The target is pyocin activator protein PrtN from Pseudomonadota, and the binder is the Fv portion of an antibody, a heavy and a light variable domain.

Target sequence: MPRPARPASPAPDTPPSTTVTALLAQHGAAVVPLEAVRESLFAHLSRDVFKRRLLAGDFPLPVLRADDSQKAALGVHIDDLAAFIDARRAEAQKELAQIMR
Starting binder sequence: VH: EVQLQQSGTVLARPGASVKMSCEASGYTFTNDVIHWLKKRPGQGLEWIGTIAVEFGLTSYNQRFKGKAKLTAVTSTSTAYMELSSLTNEDSAVYYCTRSGKGPETRGAFAYWGQGTTLTVSS VL: DIQMTQTTSSLSASLGDRVTISCRASQDIKKKLTWYQQKPDGTVKLLIYYASKLYSGVPSRFSGSGSGTDYSLTISNLEQEDVANYFCQQRHDGTMTFGGGTKLEIK

This is the structural model for those sequences.
């Protein structure tokens, strides 16, 4: 009876899916309302400051509505939120590497 | 090619309100934004506020809260600014500008309207 | 308010020169700085965003640098079409303020 081969260590470049998985577990939806984004990642910012910085490009997050209605809540797609988080992680890793030189 | 056409010169009295327009052509509004700027003679530019036209989401310079109100009509690709309780300090050229491509240039002024001159006098 | 200062209000240079225009912020703006060119006819072009990123369609003889409070725009191989007013703009913390500008002339 042949033993299955042991899997190789995963490549270090895989994984927006890990962040997407965690965010989906946390929020329960593919589109996260703007207030939920603020409460989760930017609780130190008031609603007005969060909005101001979002519109100024500090948070390069595309905004969308869940349907065509102008009354539909504004949100961020979970893939875009994950990409934002992953970009912040990459910046922190670069800064740590510079300090440890 | 994006072009921003602003409404014409306005003469107003103190205490009145004015509403000026900024119509975009050659592009439909998307996730980019319209910024409004004030330019007075002998002074630098001032940022008034920003609107995401498709969503009506706005932010204002604190100095212009209560003075300026930004709105938009997505179907006509037109942004509006209303200035209220006018004084002679509101006499200026007002520009609308559109952000650059992509969210990273949302806080930049890539396309400029020709300006609207407002004169407030008694 | 974050004050943006361009201490040089005008600058004269020759064709082919390399010139540097400075912009200083009253506090750290985390590279959230944009450079603009305003031509004599009043048209404005975005040149550089995020301190050093070249905007689409801008010639590579334009470059930006800096961090913290001190930023520079460099124009290499100066051409007649570069006669303009150059100003900086910060967007840190979601507010926006502007430098006073530096007018560039060809002698």
């Amino acid at each position: 009876m042949p033993r299955p081969a042991r899997p190789a260590s995963p490549a270090p470049d895989t994984p927006p899916s890990t962040t997407v998985t965690a965010l989906l577990a946390q929020h329960g939806a593919a589109v996260v309302p703007l207030e939920a984004v603020r409460e989760s990642l930017f609780a130190h910012l008031s609603r007005d400051v969060f909005k101001r910085r979002l519109l100024a490009g500090d948070f390069p997050l595309p905004v969308l509505r869940a349907d065509d209605s102008q009354k539909a809540a504004l949100g961020v797609h979970i893939d875009d939120l994950a990409a934002f988080i992953d970009a912040r992680r990459a910046e922190a890793q670069k800064e740590l590497a510079q300090i440890m030189r | 090619e994006v072009q921003l056409q602003q409404s014409g010169t306005v003469l107003a009295r103190p205490g009145a309100s004015v509403k000026m327009s900024c119509e975009a052509s050659g592009y439909t509004f998307t996730n980019d934004v319209i910024h409004w700027l004030k330019k007075r003679p002998g002074q630098g530019l001032e940022w008034i506020g920003t609107i995401a036209v498709e969503f009506g989401l706005t932010s204002y310079n604190q100095r212009f809260k209560g003075k300026a109100k930004l709105t938009a009509v997505t179907s006509t690709s037109t942004a509006y600014m209303e200035l209220s309780s006018l004084t002679n300090e509101d006499s200026a050229v007002y520009y609308c500008t559109r952000s650059g491509k992509g969210p990273e240039t949302r806080g930049a002024f890539a396309y400029w309207g020709q300006g609207t001159t407002l004169t407030v006098s008694s | 308010d974050i004050q943006m200062t361009q201490t040089t209000s005008s600058l004269s240079a020759s064709l082919g020169d390399r010139v540097t225009i400075s912009c200083r912020a009253s506090q750290d703006i985390k590279k959230k700085l944009t450079w603009y060119q305003q031509k004599p006819d009043g048209t404005v072009k975005l040149l550089i965003y995020y301190a050093s990123k070249l905007y689409s369609g801008v010639p590579s003889r334009f470059s930006g640098s800096g961090s913290g409070t001190d930023y520079s725009l460099t124009i290499s191989n100066l051409e007649q079409e570069d006669v303009a007013n150059y100003f900086c703009q910060q967007r840190h913390d979601g507010t926006m303020t502007f430098g006073g500008g530096t007018k560039l002339e060809i002698k």

Every structure and every effect described here was computed, by comparing how a structure prediction model rated one interface against another; none was measured.

The first mutant was built on the starting binder, the first parent sequence; each later one was built on the best design up to that point. It carried two swaps, H:leucine 57 to lysine and L:arginine 91 to glycine. (H: and L: mark the binder's heavy and light chains, numbered sequentially along each chain; residues without a prefix belong to the target.) H:Leu57, in CDR-H2, lay against Lys51, Leu55 and Leu74. L:Arg91, in CDR-L3, held a salt bridge with Asp58, and its side chain hydrogen-bonded to the backbone of Ala56. Following these swaps, the binder–target complex was predicted to show severely impaired binding. The model could not place the mutant reliably, so its new contacts are unknown. One swap put a charge beside leucines and the other removed a charge facing an aspartate; either may have contributed, and the pair cannot be separated.

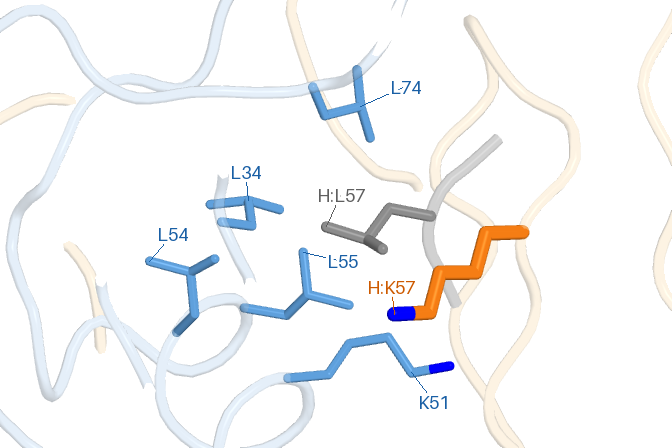
H:leucine 57 to lysine, old side chain gray and new one orange, laid onto the parent pose near Lys51, Leu55 and Leu74 of the target (blue). Here and below, any dashes link polar atoms that lie close in one sampled model; the discussion ignores those that don't recur across predictions.

The next mutant returned to the starting sequence and made one swap, H:phenylalanine 55 to tyrosine. H:Phe55, also in CDR-H2, rested on Val63, Leu64, Arg65 and Leu74. The H:phenylalanine 55 to tyrosine variant showed strongly reduced predicted binding to the target, again without a dependable placement. Tyrosine keeps the aromatic ring but adds a polar hydroxyl, which probably suited this largely greasy site poorly.

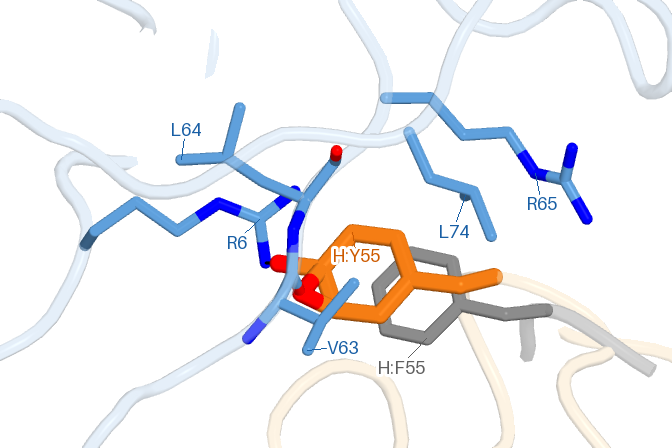
H:phenylalanine 55 to tyrosine beside Val63, Leu64, Arg65 and Leu74.

Two heavy-chain swaps followed on the same parent sequence: H:serine 59 to valine and H:glutamate 104 to glutamine. H:Ser59, in CDR-H2, sat against Arg52; H:Glu104, in CDR-H3, only grazed Pro60. In comparison to the parent sequence, the binder carrying both swaps showed a large predicted loss of affinity for the target. No trustworthy interface was returned. Valine replaces a small polar group with a greasy one beside an arginine, a possible cause, though the glutamine swap cannot be excluded.

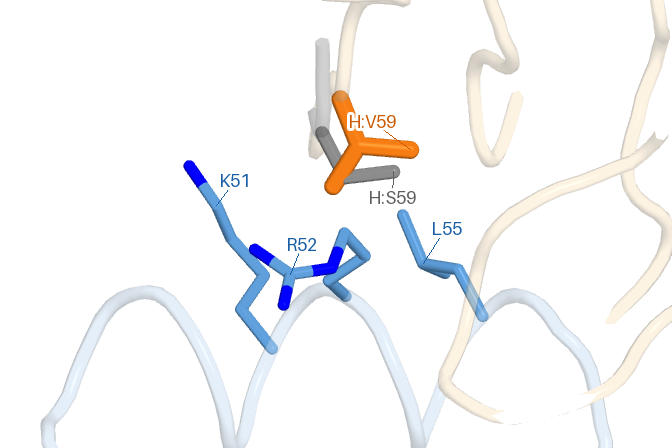
H:serine 59 to valine, with Lys51, Arg52 and Leu55 drawn.

The following mutant combined H:glycine 107 to alanine with L:threonine 95 to serine. H:Gly107, in CDR-H3, made a backbone-to-backbone hydrogen bond with Ala56, while L:Thr95, in CDR-L3, lay on Arg52. The paired change was predicted to hurt binding badly, and the pose was lost. Alanine adds only a methyl group, but where a chain runs close to the target's backbone even that may be too much. The serine swap, which removes a methyl group, shares the uncertainty.

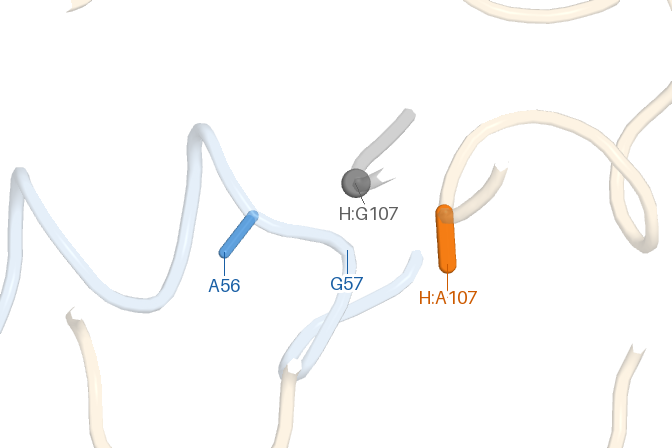
H:glycine 107 to alanine, laid onto the parent pose near Ala56 and Gly57.

Next came H:phenylalanine 55 to isoleucine with H:leucine 57 to phenylalanine. In the parent sequence, H:Phe55 covered Val63, Leu64, Arg65 and Leu74, and its neighbor H:Leu57 covered Lys51, Leu55 and Leu74. Together these swaps probably impair binding, and the predicted drop was large. The new contacts could not be read. Both replacements are greasy, so hydrophobic character alone was evidently not enough; the altered sizes and shapes may have fitted poorly, but which swap mattered more is unresolved.

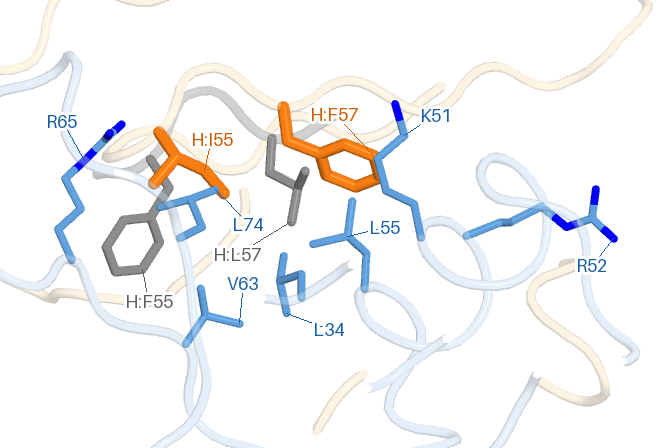
H:phenylalanine 55 to isoleucine and H:leucine 57 to phenylalanine, laid onto the parent pose near Leu55, Val63, Arg65 and Leu74.

A single light-chain swap, L:aspartate 93 to serine, was then made on the unchanged parent sequence. L:Asp93, in CDR-L3, formed a salt bridge with Arg52 and also a hydrogen bond to it from its own backbone. Following this swap, the binder–target complex was predicted to show greatly impaired binding, with no settled arrangement. Serine has no charge and cannot form the salt bridge. That loss may have contributed, but the contacts do not show that it accounts for the whole drop.

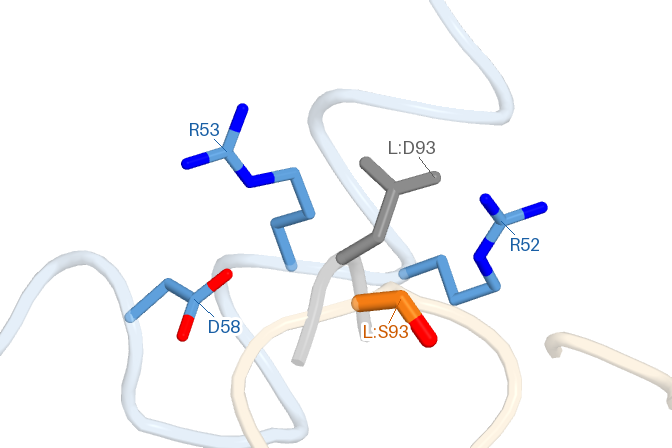
L:aspartate 93 to serine, laid onto the parent pose near Arg52, Arg53 and Asp58.

The next mutant paired H:glutamate 104 to arginine with L:threonine 95 to serine. H:Glu104 was a marginal neighbor of Pro60, and L:Thr95 lay on Arg52. The variant carrying both showed strongly reduced predicted binding to the target, and its interface could not be modelled with confidence. Such slight original contacts do not explain so large an effect, and the two swaps remain entangled.

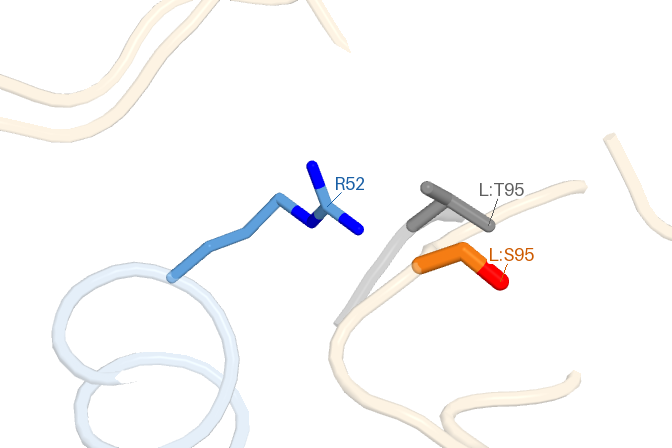
L:threonine 95 to serine, laid onto the parent pose beside Arg52.

H:threonine 58 to valine and H:glycine 107 to aspartate were tried together next. H:Thr58, in CDR-H2, used its backbone to hydrogen-bond with Lys51; H:Gly107 made its backbone-to-backbone bond with Ala56. In comparison to the parent sequence, the binder carrying these swaps showed a large predicted loss of affinity for the target, with no usable pose. Aspartate brings both bulk and charge to a spot where glycine had no side chain, which may have been disruptive, though the valine swap was not tested apart from it.

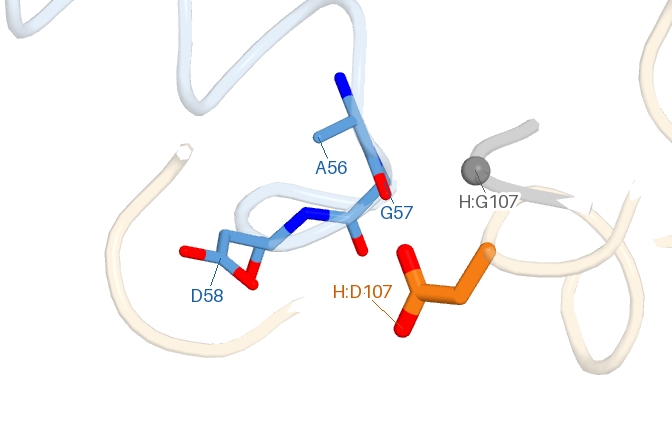
H:glycine 107 to aspartate, laid onto the parent pose near Ala56, Gly57 and Asp58.

The following mutant joined H:asparagine 31 to glutamine with H:proline 103 to methionine. H:Asn31, in CDR-H1, lay against Pro62 and Val63, and its side chain hydrogen-bonded to the backbone of Val63. H:Pro103, in CDR-H3, rested on Pro60. The paired change was predicted to help binding, and both swaps were carried into the new parent sequence. H:Gln31 kept the hydrogen bond and its contact with Pro62, though not the one with Val63, and H:Met103 still covered Pro60. Nearby, H:Arg106 gained contact with Gly57 but lost a hydrogen bond to the backbone of Leu61. Methionine's longer, flexible side chain may suit the proline-rich loop, but the gain belongs to the pair.

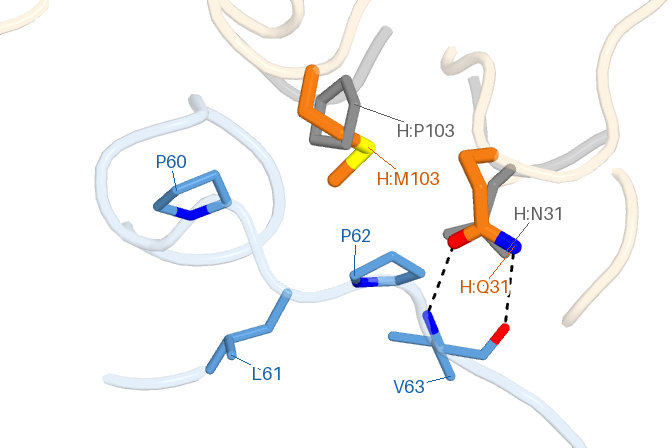
H:asparagine 31 to glutamine and H:proline 103 to methionine, with Pro60, Leu61, Pro62 and Val63 drawn.

On this new parent sequence, H:threonine 58 to glutamine was combined with L:glycine 94 to leucine. Here H:Thr58 touched Lys51 and Leu55 only lightly, and L:Gly94, in CDR-L3, skimmed Arg52, Arg53, Ala56 and Asp58. These swaps together probably impair binding, by a wide margin in the prediction, and no firm placement emerged. Leucine puts a bulky, greasy group among mostly charged neighbors, a plausible problem that the glutamine swap leaves unproven.

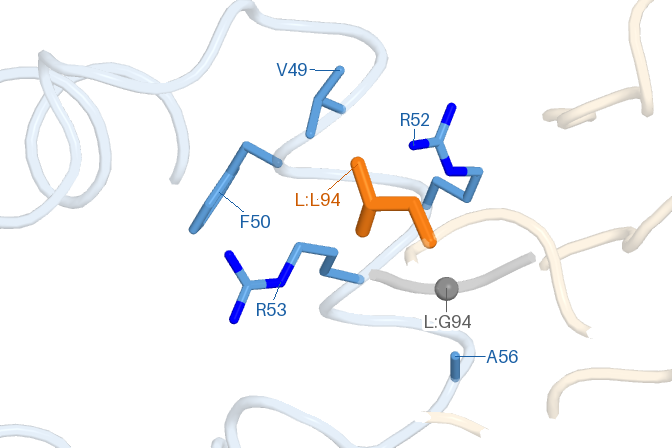
L:glycine 94 to leucine, laid onto the parent pose near Arg52, Arg53 and Ala56.

H:glycine 107 to serine was next made alone. The glycine still held its backbone-to-backbone hydrogen bond with Ala56. Following this swap, the binder–target complex was predicted to show severely impaired binding, and the model lost its footing on the interface. With no second swap to share the blame, the result points to position 107 itself: even a small side chain may be one too many there.

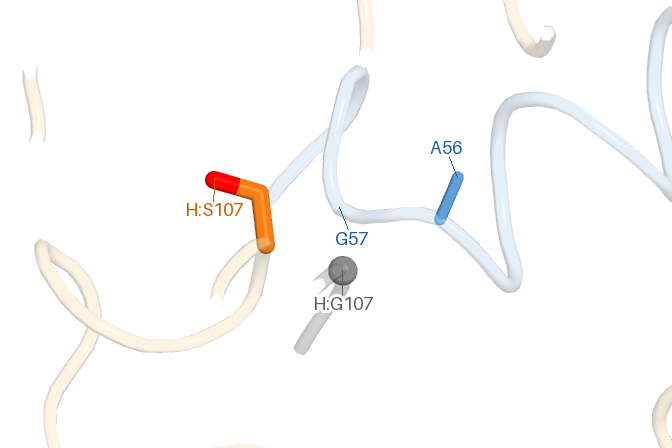
H:glycine 107 to serine, laid onto the parent pose near Ala56 and Gly57.

Another single swap followed, H:alanine 52 to methionine. H:Ala52, in CDR-H2, came only marginally near Leu55. The H:alanine 52 to methionine variant showed improved predicted binding to the target and became the parent sequence. H:Met52 now lay firmly against both Leu55 and Val63. A longer greasy side chain covering two greasy target residues is the likely reason.

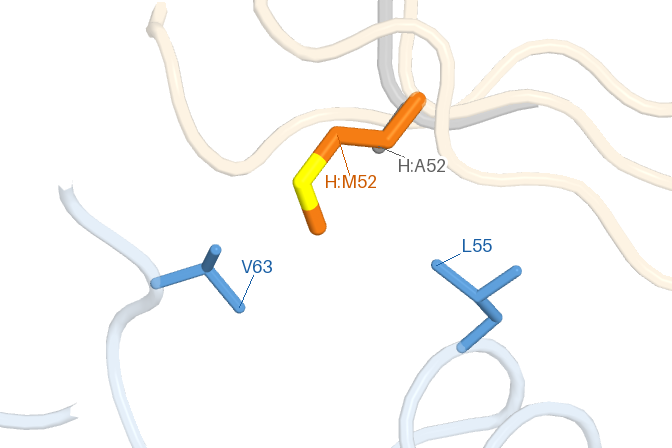
H:alanine 52 to methionine beside Leu55 and Val63.

The next mutant carried H:threonine 58 to isoleucine and L:aspartate 93 to histidine. In this parent sequence both residues hydrogen-bonded through their backbones, H:Thr58 to Lys51 and L:Asp93 to Arg52; the earlier salt bridge to Arg52 was no longer seen. In comparison to the parent sequence, the binder carrying both swaps showed essentially no predicted change in affinity for the target, so neither was kept. Both backbone bonds survived. H:Leu57 gained contacts with Leu34 and Val63, while H:Phe55 lost a backbone hydrogen bond to Arg65. The retained bonds may explain the tolerance, although opposing effects could also have cancelled.

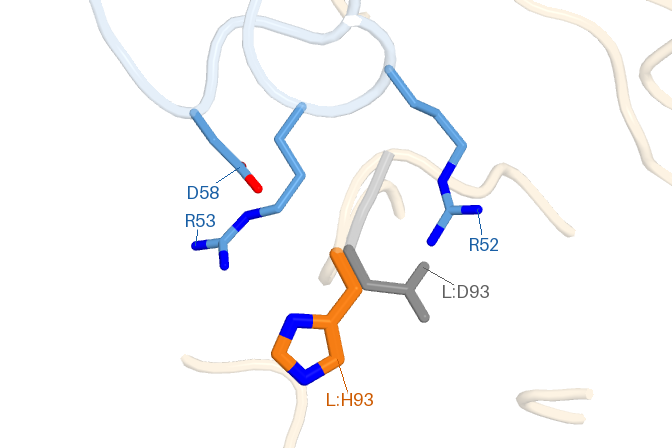
L:aspartate 93 to histidine, with Arg52, Arg53 and Asp58 drawn.

H:arginine 106 to alanine and H:glycine 107 to arginine were then introduced side by side in CDR-H3. H:Arg106 hydrogen-bonded through its side chain to the backbone of Leu54 and lay on Leu55, Ala56 and Gly57; H:Gly107 kept its backbone bond with Ala56. The double change was predicted to hurt binding severely, leaving no interpretable contacts. Alanine cannot replace arginine's hydrogen bond or reach, and arginine is far bulkier than glycine. Either could be responsible.

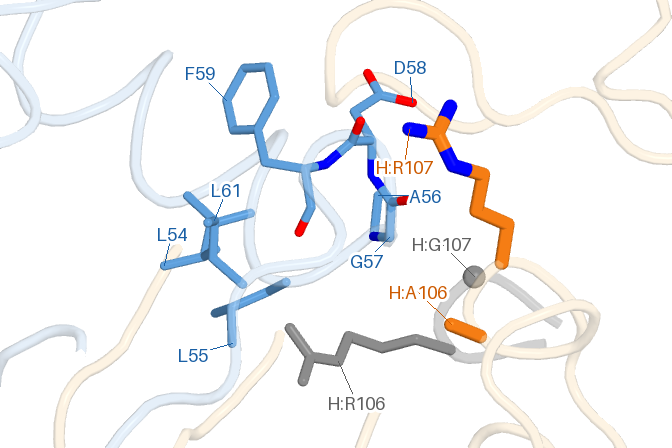
H:arginine 106 to alanine and H:glycine 107 to arginine, laid onto the parent pose near Leu54, Leu55, Ala56 and Gly57.

H:phenylalanine 55 to aspartate was made alone on the same parent sequence. The phenylalanine covered Val63, Leu64, Arg65 and Leu74, with a backbone hydrogen bond to Arg65. This swap probably impairs binding, and the predicted loss was large, with the pose no longer reliable. A small, charged side chain is a poor substitute for an aromatic ring against valine and leucines, whatever it might have offered Arg65.

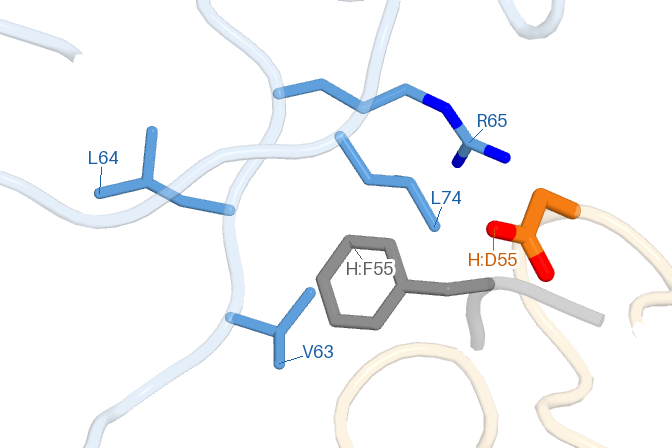
H:phenylalanine 55 to aspartate, laid onto the parent pose near Val63, Leu64, Arg65 and Leu74.

The next swap was L:methionine 96 to arginine, in CDR-L3, where the methionine rested on Ala56. Following it, the binder–target complex was predicted to show greatly impaired binding. Yet L:Arg96 still lay on Ala56, and the only listed loss was contact between H:Met103 and Leu61. Those contacts hardly explain the size of the drop; a further positive charge near Arg52 and Arg53 may have been unfavorable.

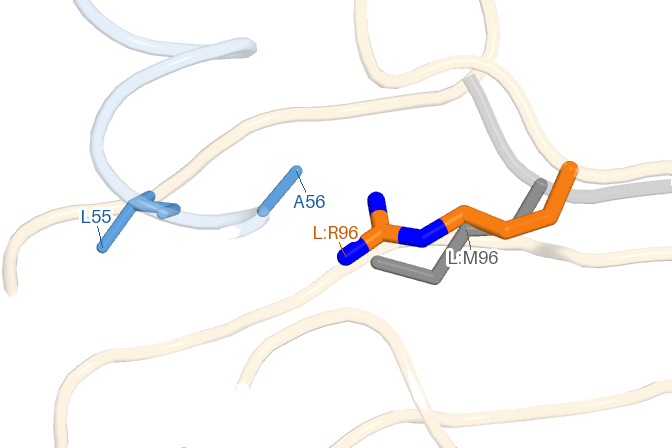
L:methionine 96 to arginine beside Leu55 and Ala56.

H:phenylalanine 55 to leucine came next, again alone. The parent's phenylalanine had the same four neighbors and the backbone bond to Arg65. The leucine variant showed strongly reduced predicted binding to the target. It kept Val63, Arg65, Leu74 and the backbone bond, but lost Leu64, and H:Met52 lost its contact with Val63. Leucine is greasy but smaller and not aromatic, so it probably filled the site less well.

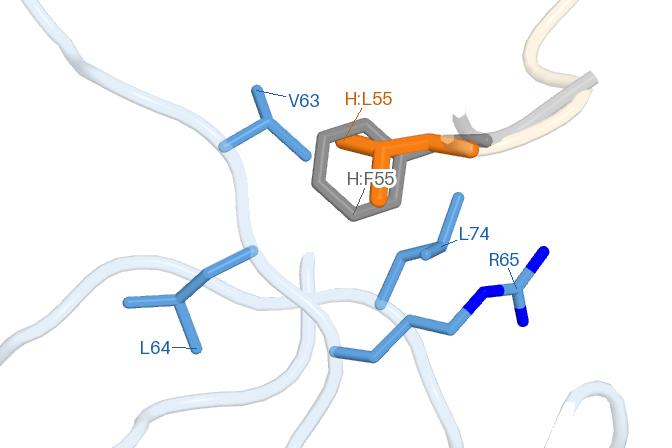
H:phenylalanine 55 to leucine, with Val63, Leu64, Arg65 and Leu74 drawn.

A further mutant changed two CDR-H1 residues, H:phenylalanine 29 to serine and H:aspartate 32 to serine. Neither had a steady contact with the target. In comparison to the parent sequence, the binder carrying both showed a predicted gain in affinity for the target, and both swaps were kept. The serines made no steady contact either, but H:Thr50, in CDR-H2, now lay against Leu55. The effect may have been indirect; the contacts do not settle how it arose or which serine mattered.

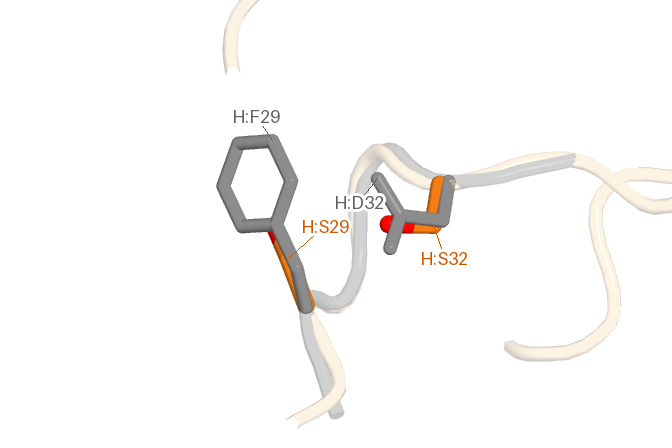
H:phenylalanine 29 to serine and H:aspartate 32 to serine, with no target residue close enough to be drawn.

That mutant was the best design overall. It differed from the start by glutamine 31, methionine 52, methionine 103 and serines 29 and 32, all in the heavy chain, and was predicted to bind far better than the starting binder.

Final binder sequence: VH: EVQLQQSGTVLARPGASVKMSCEASGYTSTQSVIHWLKKRPGQGLEWIGTIMVEFGLTSYNQRFKGKAKLTAVTSTSTAYMELSSLTNEDSAVYYCTRSGKGMETRGAFAYWGQGTTLTVSS VL: DIQMTQTTSSLSASLGDRVTISCRASQDIKKKLTWYQQKPDGTVKLLIYYASKLYSGVPSRFSGSGSGTDYSLTISNLEQEDVANYFCQQRHDGTMTFGGGTKLEIK

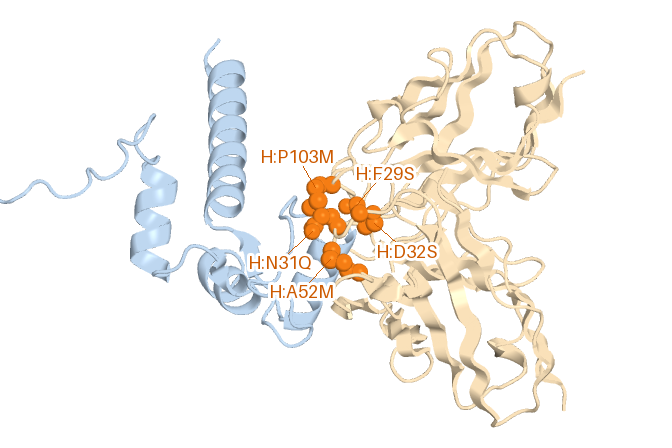
The whole final complex, target pale blue and binder pale orange, with the side chains that differ from the start as orange spheres.

For this target, the predictions favor a binder whose CDR-H2 presents a greasy surface to Leu55, Val63, Leu64 and Leu74. Position H:55 should stay phenylalanine: tyrosine, leucine and aspartate each fared far worse alone, as did isoleucine in a pair. H:52 favors methionine over alanine. Leucine at H:57 is best left in place, though its replacements were only tested in pairs. In CDR-H3, H:107 should remain glycine; serine failed alone in the predictions, and alanine, aspartate and arginine failed in company. H:Arg106 beside it appears valuable for reaching the backbone of Leu54, with the same caution about paired swaps. Toward the proline-rich loop, glutamine at H:31 and methionine at H:103 are favored together.

The light chain meets a more polar surface. L:Arg91 and L:Lys32 face Asp58 with matching charge, and on the heavy chain H:Lys65 does the same for Asp48; these are sensible to keep, though the two lysines were never varied. L:96 favors methionine over arginine. At L:93, serine was poorly tolerated in the starting binder, whereas histidine was roughly neutral later, alongside isoleucine at H:58, so a strict need for acid there is not established. What the predictions advise against most clearly is polarity or lost bulk at H:55, any side chain at H:107, and extra positive charge at L:96.